Biochemist: The site is made almost entirely of loops, with greasy side chains lying among charged groups and exposed backbone. A binder has to cover the nonpolar parts while making up for any water it strips from the polar ones. The target is a dinitrogenase iron-molybdenum cofactor biosynthesis domain-containing protein from Desulfobacter.

The target sequence, possibly a single domain: MKIAITTWGNRVSPVFDAAKTLLIADIENQSIHSKKYEVFEPHDIIALAALLNREKVKALVCGAISEPYATRLVENRIRMFAFVTGNAMDILNCLAMHHIIKPAFMMPGCTQLPEMPLP

The starting minibinder, 86 residues long: SLADSIAKLLRSMERWTSAQLIDQLEGVLDSGAPPSPPVVTFLKAQKKFVAKRIKKEKNPKHKAKLKKIKAALQAQIEEWEAALAQ

Predicted complex (target, then binder):
Amino acid sequence: MKIAITTWGNRVSPVFDAAKTLLIADIENQSIHSKKYEVFEPHDIIALAALLNREKVKALVCGAISEPYATRLVENRIRMFAFVTGNAMDILNCLAMHHIIKPAFMMPGCTQLPEMPLP
Amino acid sequence: SLADSIAKLLRSMERWTSAQLIDQLEGVLDSGAPPSPPVVTFLKAQKKFVAKRIKKEKNPKHKAKLKKIKAALQAQIEEWEAALAQ
Repeated sequence: MKIAITTWGNRVSPVFDAAKTLLIADIENQSIHSKKYEVFEPHDIIALAALLNREKVKALVCGAISEPYATRLVENRIRMFAFVTGNAMDILNCLAMHHIIKPAFMMPGCTQLPEMPLP
Repeated sequence: SLADSIAKLLRSMERWTSAQLIDQLEGVLDSGAPPSPPVVTFLKAQKKFVAKRIKKEKNPKHKAKLKKIKAALQAQIEEWEAALAQ
């Protein structure tokens, strides 16, 4: 299964619109089998959706995101995990081992959001 | 938009304890993000938020850390504005 994270440096981008890179990782058998970085433009949601579909990414992890951008990605069948914070590799390892984003990686005050386990 | 996303983040940050805020901003400052105008805009909003938190902070240990974070944010803003003005 492939997951994308909007990044700046080693961290999940605190806001979606400030990110220029995606960390795309293939997670299988409780481990990260491969990862790569792709450059993207946050303003171009159509191009981002096309990139995610080409890479067969099913879920996008990001920080704070505006409602219109989140809605467009969901309409393109991308599962959204927004308001996530922390080291990007730590989050990938958490997803590989536990198939969820643990509450420790959710921004404080967002703990009431039900996070569905990834298949 | 960037402004909308920052506003959503700032509303969330109002619910953070000072310990949570310090931990998250130290992580942001240590992230290694490259200079860009959206990142500078974000850093300025963070500095303004931290300045407000410092004024009401009662714990002297947290207050001192927040002051260090504010100074680090200002230094990074100045460095990146200079780099981007080239």

Structural biologist: All structures and binding effects here are computational predictions, with no experimental measurements behind them. Each design is built on the current lead, the best so far, and compared with it.

Biochemist: What does S31A do in helix 2 of the starting binder?

Structural biologist: Its predicted effect is positive, and this design becomes the current lead. Like serine, Ala31 lies against target Arg11 and shares a backbone hydrogen bond with target Asn10. Those unchanged contacts don't explain the gain, though alanine's preference for helices may help. Elsewhere, binder Leu9 now reaches target Ala64.

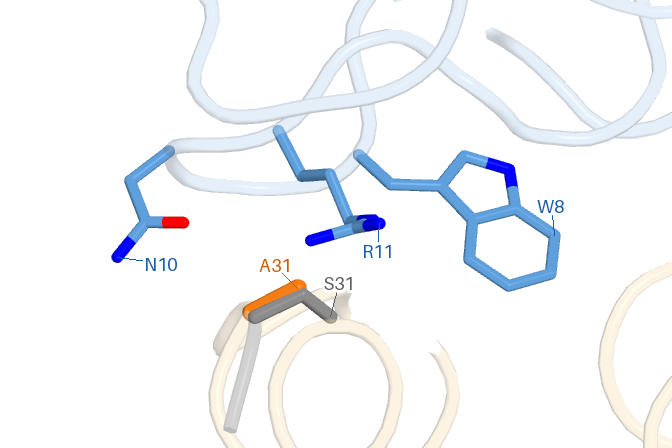
S31A, with the old side chain in gray, the new one in orange, and target Trp8, Asn10 and Arg11 in blue. In every panel, a dashed line is a polar contact in that particular model; only those that persist from model to model count as bonds in the text.

Biochemist: What about an acid there, A31D?

Structural biologist: The predicted effect is negative, so Ala31 stays. Asp31 forms a salt bridge with target Arg11 but gives up the backbone bond to target Asn10. The charge pair apparently cannot repay that loss.

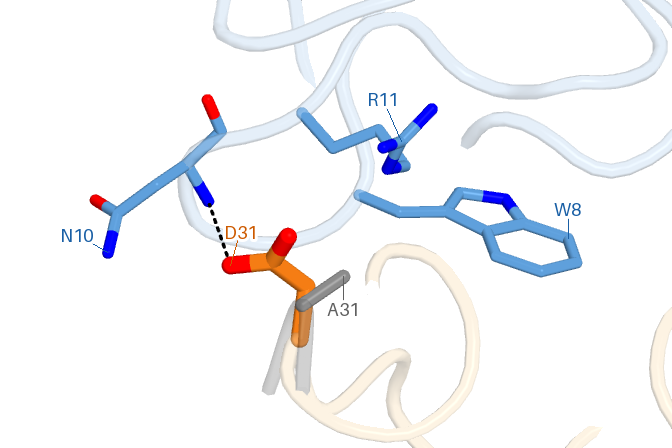
A31D beside target Trp8, Asn10 and Arg11.

Biochemist: How do I6R and S12T fare together in helix 1?

Structural biologist: They come out neutral in the prediction, and neither is kept. Arg6, like isoleucine, only grazes target Val15. Thr12 loses serine's hydrogen bond to the backbone of target Pro108, while binder Trp16 picks one up, which may compensate.

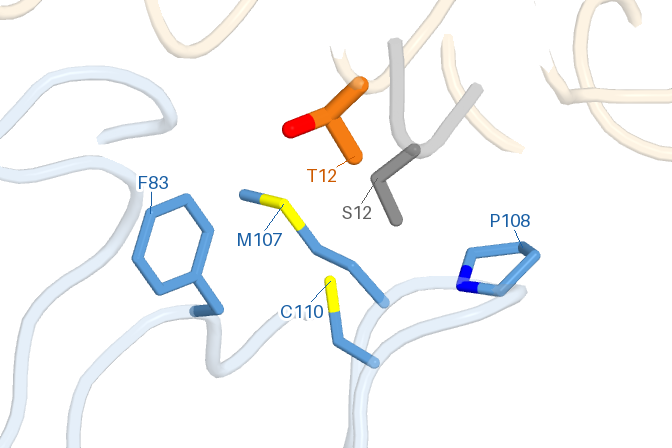
S12T near target Phe83, Met107, Pro108 and Cys110.

Biochemist: And F42M in helix 3?

Structural biologist: Essentially no change is predicted, and Phe42 remains. Its ring touches target Trp8, Pro14 and Val15, whereas methionine reaches only the latter two. Binder Ala31 now meets that tryptophan, so the nonpolar patch may still be adequately covered.

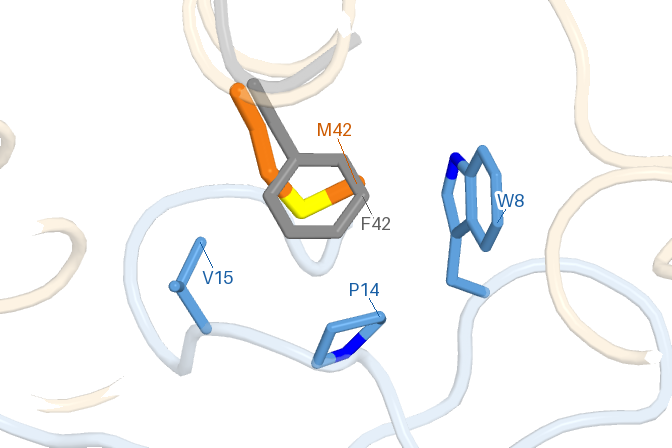
F42M facing target Trp8, Pro14 and Val15.

Biochemist: What happens with A31H?

Structural biologist: This substitution has a negative predicted effect. His31 rests on target Trp8, abandoning the backbone bond to Asn10 and the packing against Arg11. Binder Asp23 gains a salt bridge to that arginine, but the ring seems too large for the close approach alanine allows.

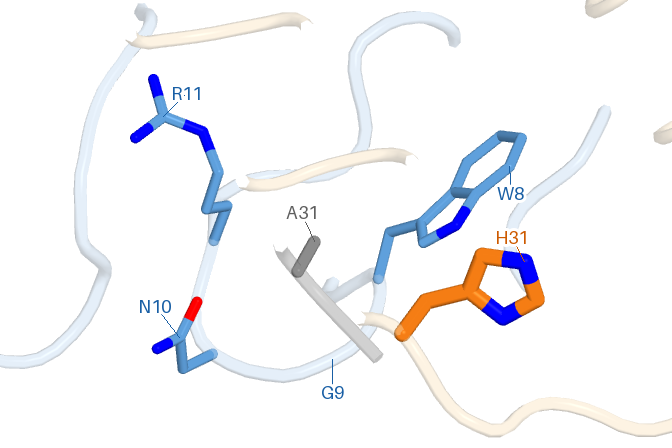
A31H alongside target Trp8, Gly9, Asn10 and Arg11.

Biochemist: Earlier in helix 2, what does Q24Y do?

Structural biologist: The prediction is negative. Binder Gln24 hydrogen-bonds to target Arg11 and Thr85, while tyrosine merely brushes them. A flexible amide that both donates and accepts hydrogen bonds probably suits this polar spot better than a rigid ring.

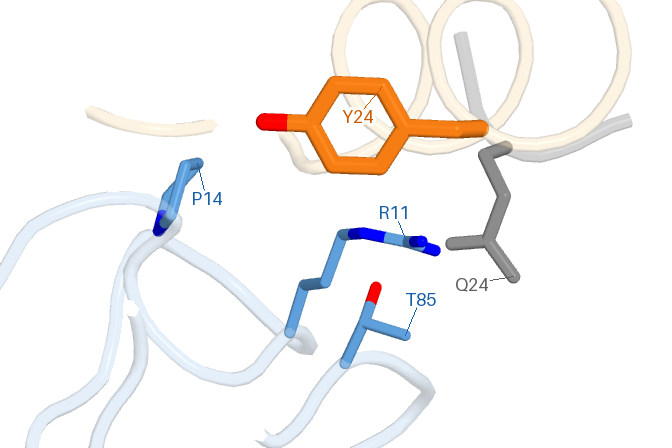
Q24Y with target Arg11, Pro14 and Thr85.

Biochemist: Suppose S12V is paired with Q46L.

Structural biologist: Their predicted effect is neutral, leaving the current lead in place. Val12 trades serine's contacts with target Met107 and Pro108 for nonpolar packing on target Phe83 and Cys110. Meanwhile, binder Ser1 and Leu2 lose their backbone hydrogen bonds to the target, perhaps offsetting any gain. Binder position 46 makes no lasting contact with either side chain.

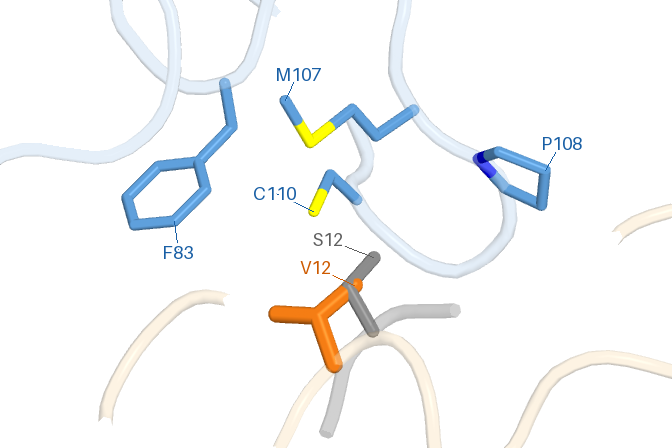
S12V among target Phe83, Met107, Pro108 and Cys110.

Biochemist: What comes of shortening a helix 2 side chain with V28A?

Structural biologist: A strongly negative predicted effect. Binder Val28 leans on target Arg11, which alanine hardly reaches, and the backbone bond between binder Ala31 and target Asn10 disappears too. Valine's bulk plausibly seats this helix against the target loop.

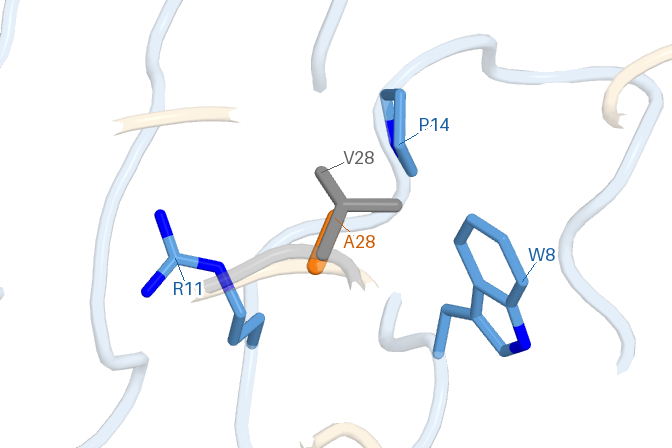
V28A near target Trp8, Arg11 and Pro14.

Biochemist: And lengthening one in helix 1, with S5M?

Structural biologist: That is also predicted to be strongly negative. Binder Ser5 fits against target Val15 and Ile65, hydrogen-bonding to target Asp17 and the backbone of Ser66. The methionine design cannot be placed reliably on the target, so its contacts are unknown. A longer side chain with no hydroxyl probably cannot fill serine's role.

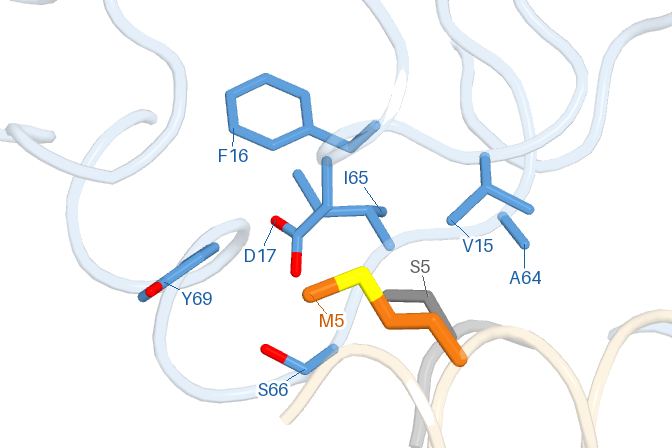
S5M amid target Val15, Asp17, Ile65, Ser66 and their neighbours.

Biochemist: Next door, how does I6Y fare?

Structural biologist: The predicted effect is large and negative. Tyr6 makes fuller contact with target Val15 than isoleucine does, but binder Ser5 and Leu9 both lose that residue, and Leu9 also loses target Pro14. Since flexible arginine is tolerated here alongside S12T, the stiff ring may be wedging its neighbours away.

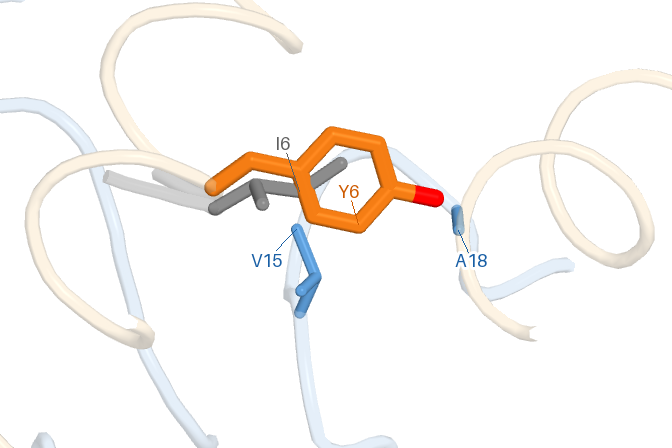
I6Y beside target Val15 and Ala18.

Biochemist: What about P38A in helix 3?

Structural biologist: It comes out negative in the prediction. Both residues touch target Ala18, so the local contact doesn't explain it. Packing is lost farther off, including binder Val28 against target Arg11, which could reflect a shift in how the binder sits.

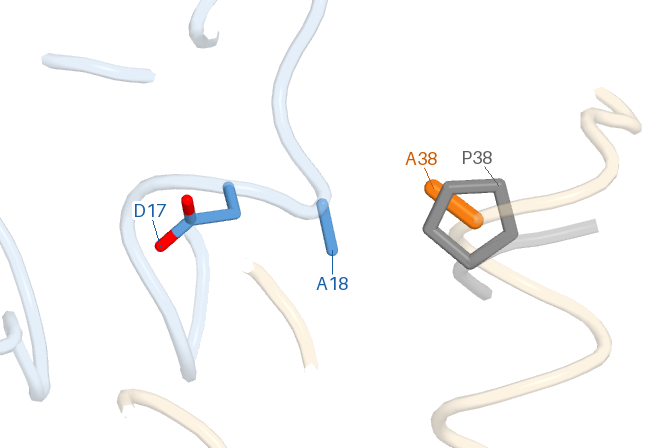
P38A next to target Asp17 and Ala18.

Biochemist: Back in helix 2, what does A31T do?

Structural biologist: Threonine's predicted effect is negative. It packs against and hydrogen-bonds to target Trp8, but alanine's contacts with target Asn10 and Arg11 are gone. Aspartate, histidine and threonine all forfeit the backbone bond that serine and alanine keep, suggesting that it needs a very small side chain.

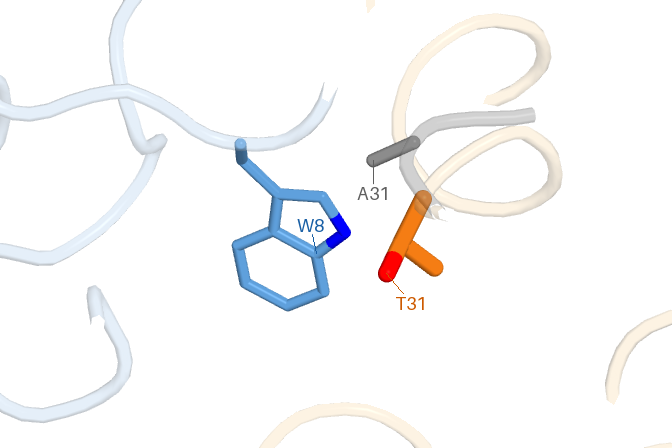
A31T near target Trp8, with the old binder overlaid on the new pose.

Biochemist: How about S5N together with W16V?

Structural biologist: For that pair the prediction is strongly negative, and no trustworthy bound arrangement emerges. The design replaces both the hydrogen-bonding Ser5 and the binder's loop residue Trp16, which covers target Met107 and Pro108. Either loss could be responsible.

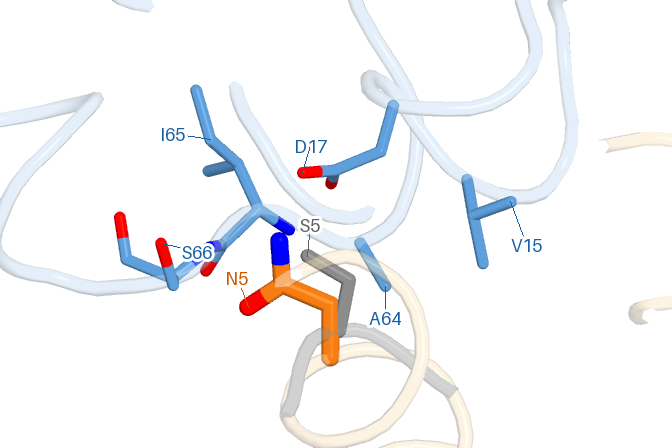
S5N overlaid on the earlier design's pose, with target Val15, Asp17, Ala64, Ile65 and Ser66.

Biochemist: And K8A with S12V, both in helix 1?

Structural biologist: The predicted effect is positive, and both join S31A in the current lead. Binder Lys8 lies along target Ser66 and Phe83, which alanine only skims. Val12 again settles on target Phe83 and Cys110, while binder Trp16 takes over the hydrogen bond to target Pro108. Because S12V with Q46L is neutral, removing lysine may matter, perhaps by favoring the helix or easing crowding, but neither substitution appears alone.

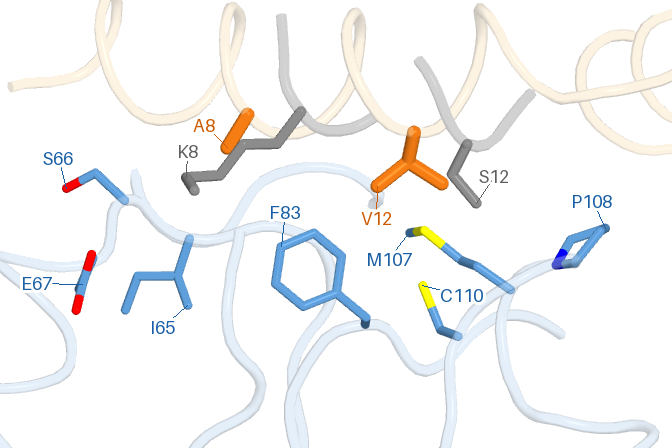
K8A and S12V with nearby target residues, including Ser66, Phe83, Pro108 and Cys110.

Biochemist: On that background, what does L9V do?

Structural biologist: It has a negative predicted effect, so Leu9 stays. Valine touches the same target residues, Val15, Ala64 and Met107, although binder Ile6 loses its contact with Val15. The shorter side chain may fill this nonpolar patch less well, and its branching near the backbone is less suited to a helix.

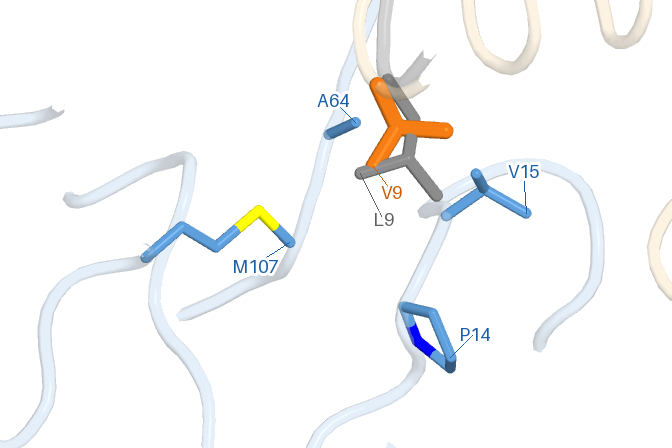
L9V against target Pro14, Val15, Ala64 and Met107.

Biochemist: What if G27E in helix 2 comes with F42N?

Structural biologist: Together they are strongly negative in the prediction. Glu27 forms a salt bridge with target Arg11, which glycine scarcely meets, while Asn42 largely vacates target Trp8, Pro14 and Val15. The backbone bond from binder Ala31 to target Asn10 also goes. Uncovering the nonpolar patch is a plausible cost, but the two substitutions cannot be separated.

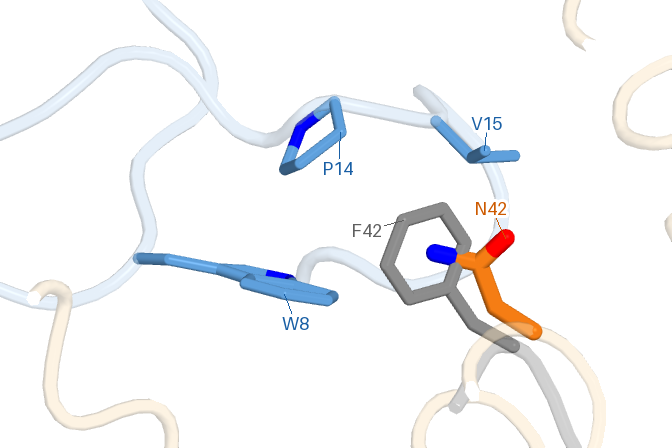
F42N opposite target Trp8, Pro14 and Val15.

Biochemist: What about removing a helix 3 side chain with V39G?

Structural biologist: The predicted effect is strongly positive, making this the current lead. Binder Val39 presses on target Trp8, and glycine hardly touches it. However, binder Leu43 now packs on that tryptophan, the backbone of binder Val28 hydrogen-bonds to it, and binder Leu9 reaches target Pro14. Glycine usually costs helix stability, but here the freed space seems to let the indole ring nestle between helices 2 and 3.

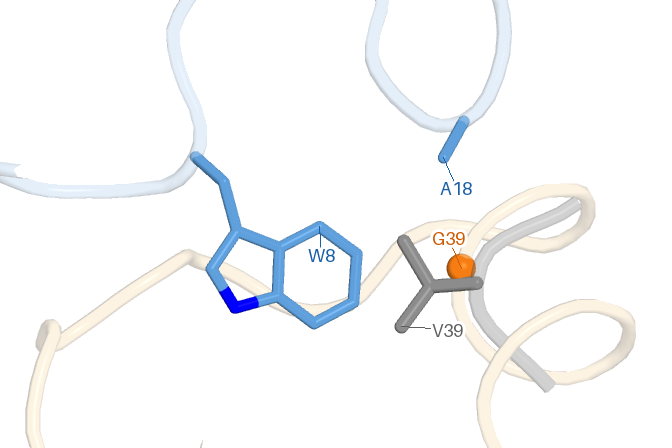
V39G beside target Trp8 and Ala18.

Biochemist: And its neighbour, P38H?

Structural biologist: The prediction is neutral, so Pro38 is retained. Histidine keeps the contact with target Ala18 and adds a hydrogen bond to the backbone of target Asp17. That bond may make up for losing proline in a way alanine cannot.

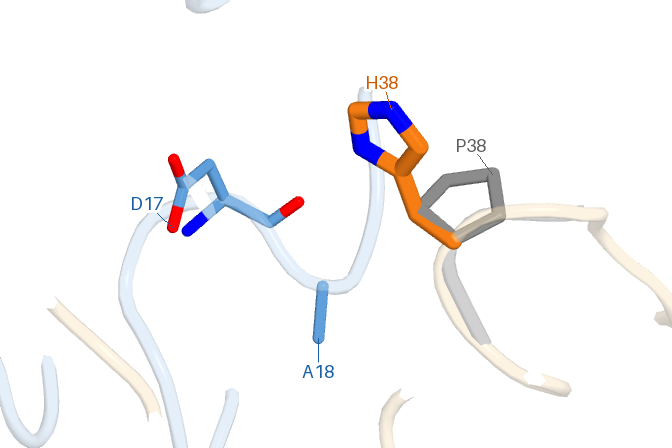
P38H near target Asp17 and Ala18.

Biochemist: Which design is best overall?

Structural biologist: The one carrying K8A, S12V, S31A and V39G, whose combined predicted effect relative to the start is strongly positive. Its interface is modelled with confidence.

Its sequence: SLADSIAALLRVMERWTSAQLIDQLEGVLDAGAPPSPPGVTFLKAQKKFVAKRIKKEKNPKHKAKLKKIKAALQAQIEEWEAALAQ

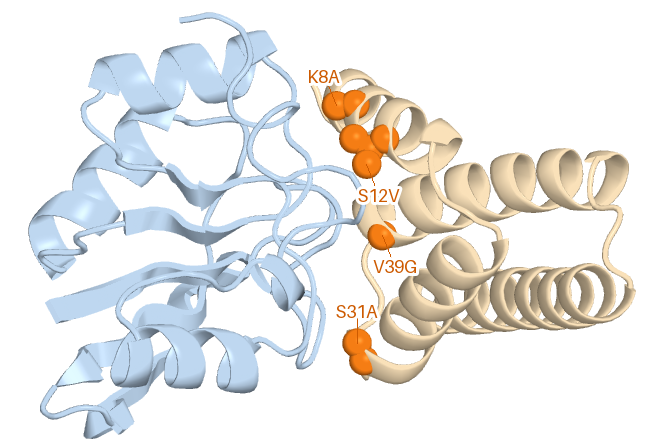
The whole final complex, with the target pale blue, the binder pale orange and side chains that differ from the start as orange spheres.

Biochemist: So what does this target want from a binder?

Structural biologist: The predictions favor a roomy nonpolar cradle for target Trp8, lined by binder Val28, Ala31, Ala33, Phe42, Leu43 and Trp80, with Gly39 leaving space. Target Pro14 and Val15 are best covered by substantial hydrophobic side chains: leucine at binder position 9, and phenylalanine or methionine at 42. Binder Val12, paired with Ala8, covers target Phe83 and Cys110, while binder Trp16 lies over target Met107 and Pro108. Proline or histidine serves at binder position 38.

The favored polar contacts are precise ones. A small serine at binder position 5 bonds to target Asp17 and Ser66, glutamine at 24 bonds to target Arg11 and Thr85, and alanine at 31 lets the backbone meet target Asn10.

On the binder, the predictions argue against a long side chain at 5, tyrosine at 6 or 24, anything larger than serine at 31, and trimming Leu9, Val28 or Pro38. They also disfavor gaining a salt bridge to target Arg11 at the expense of the backbone bond to its neighbour, Asn10.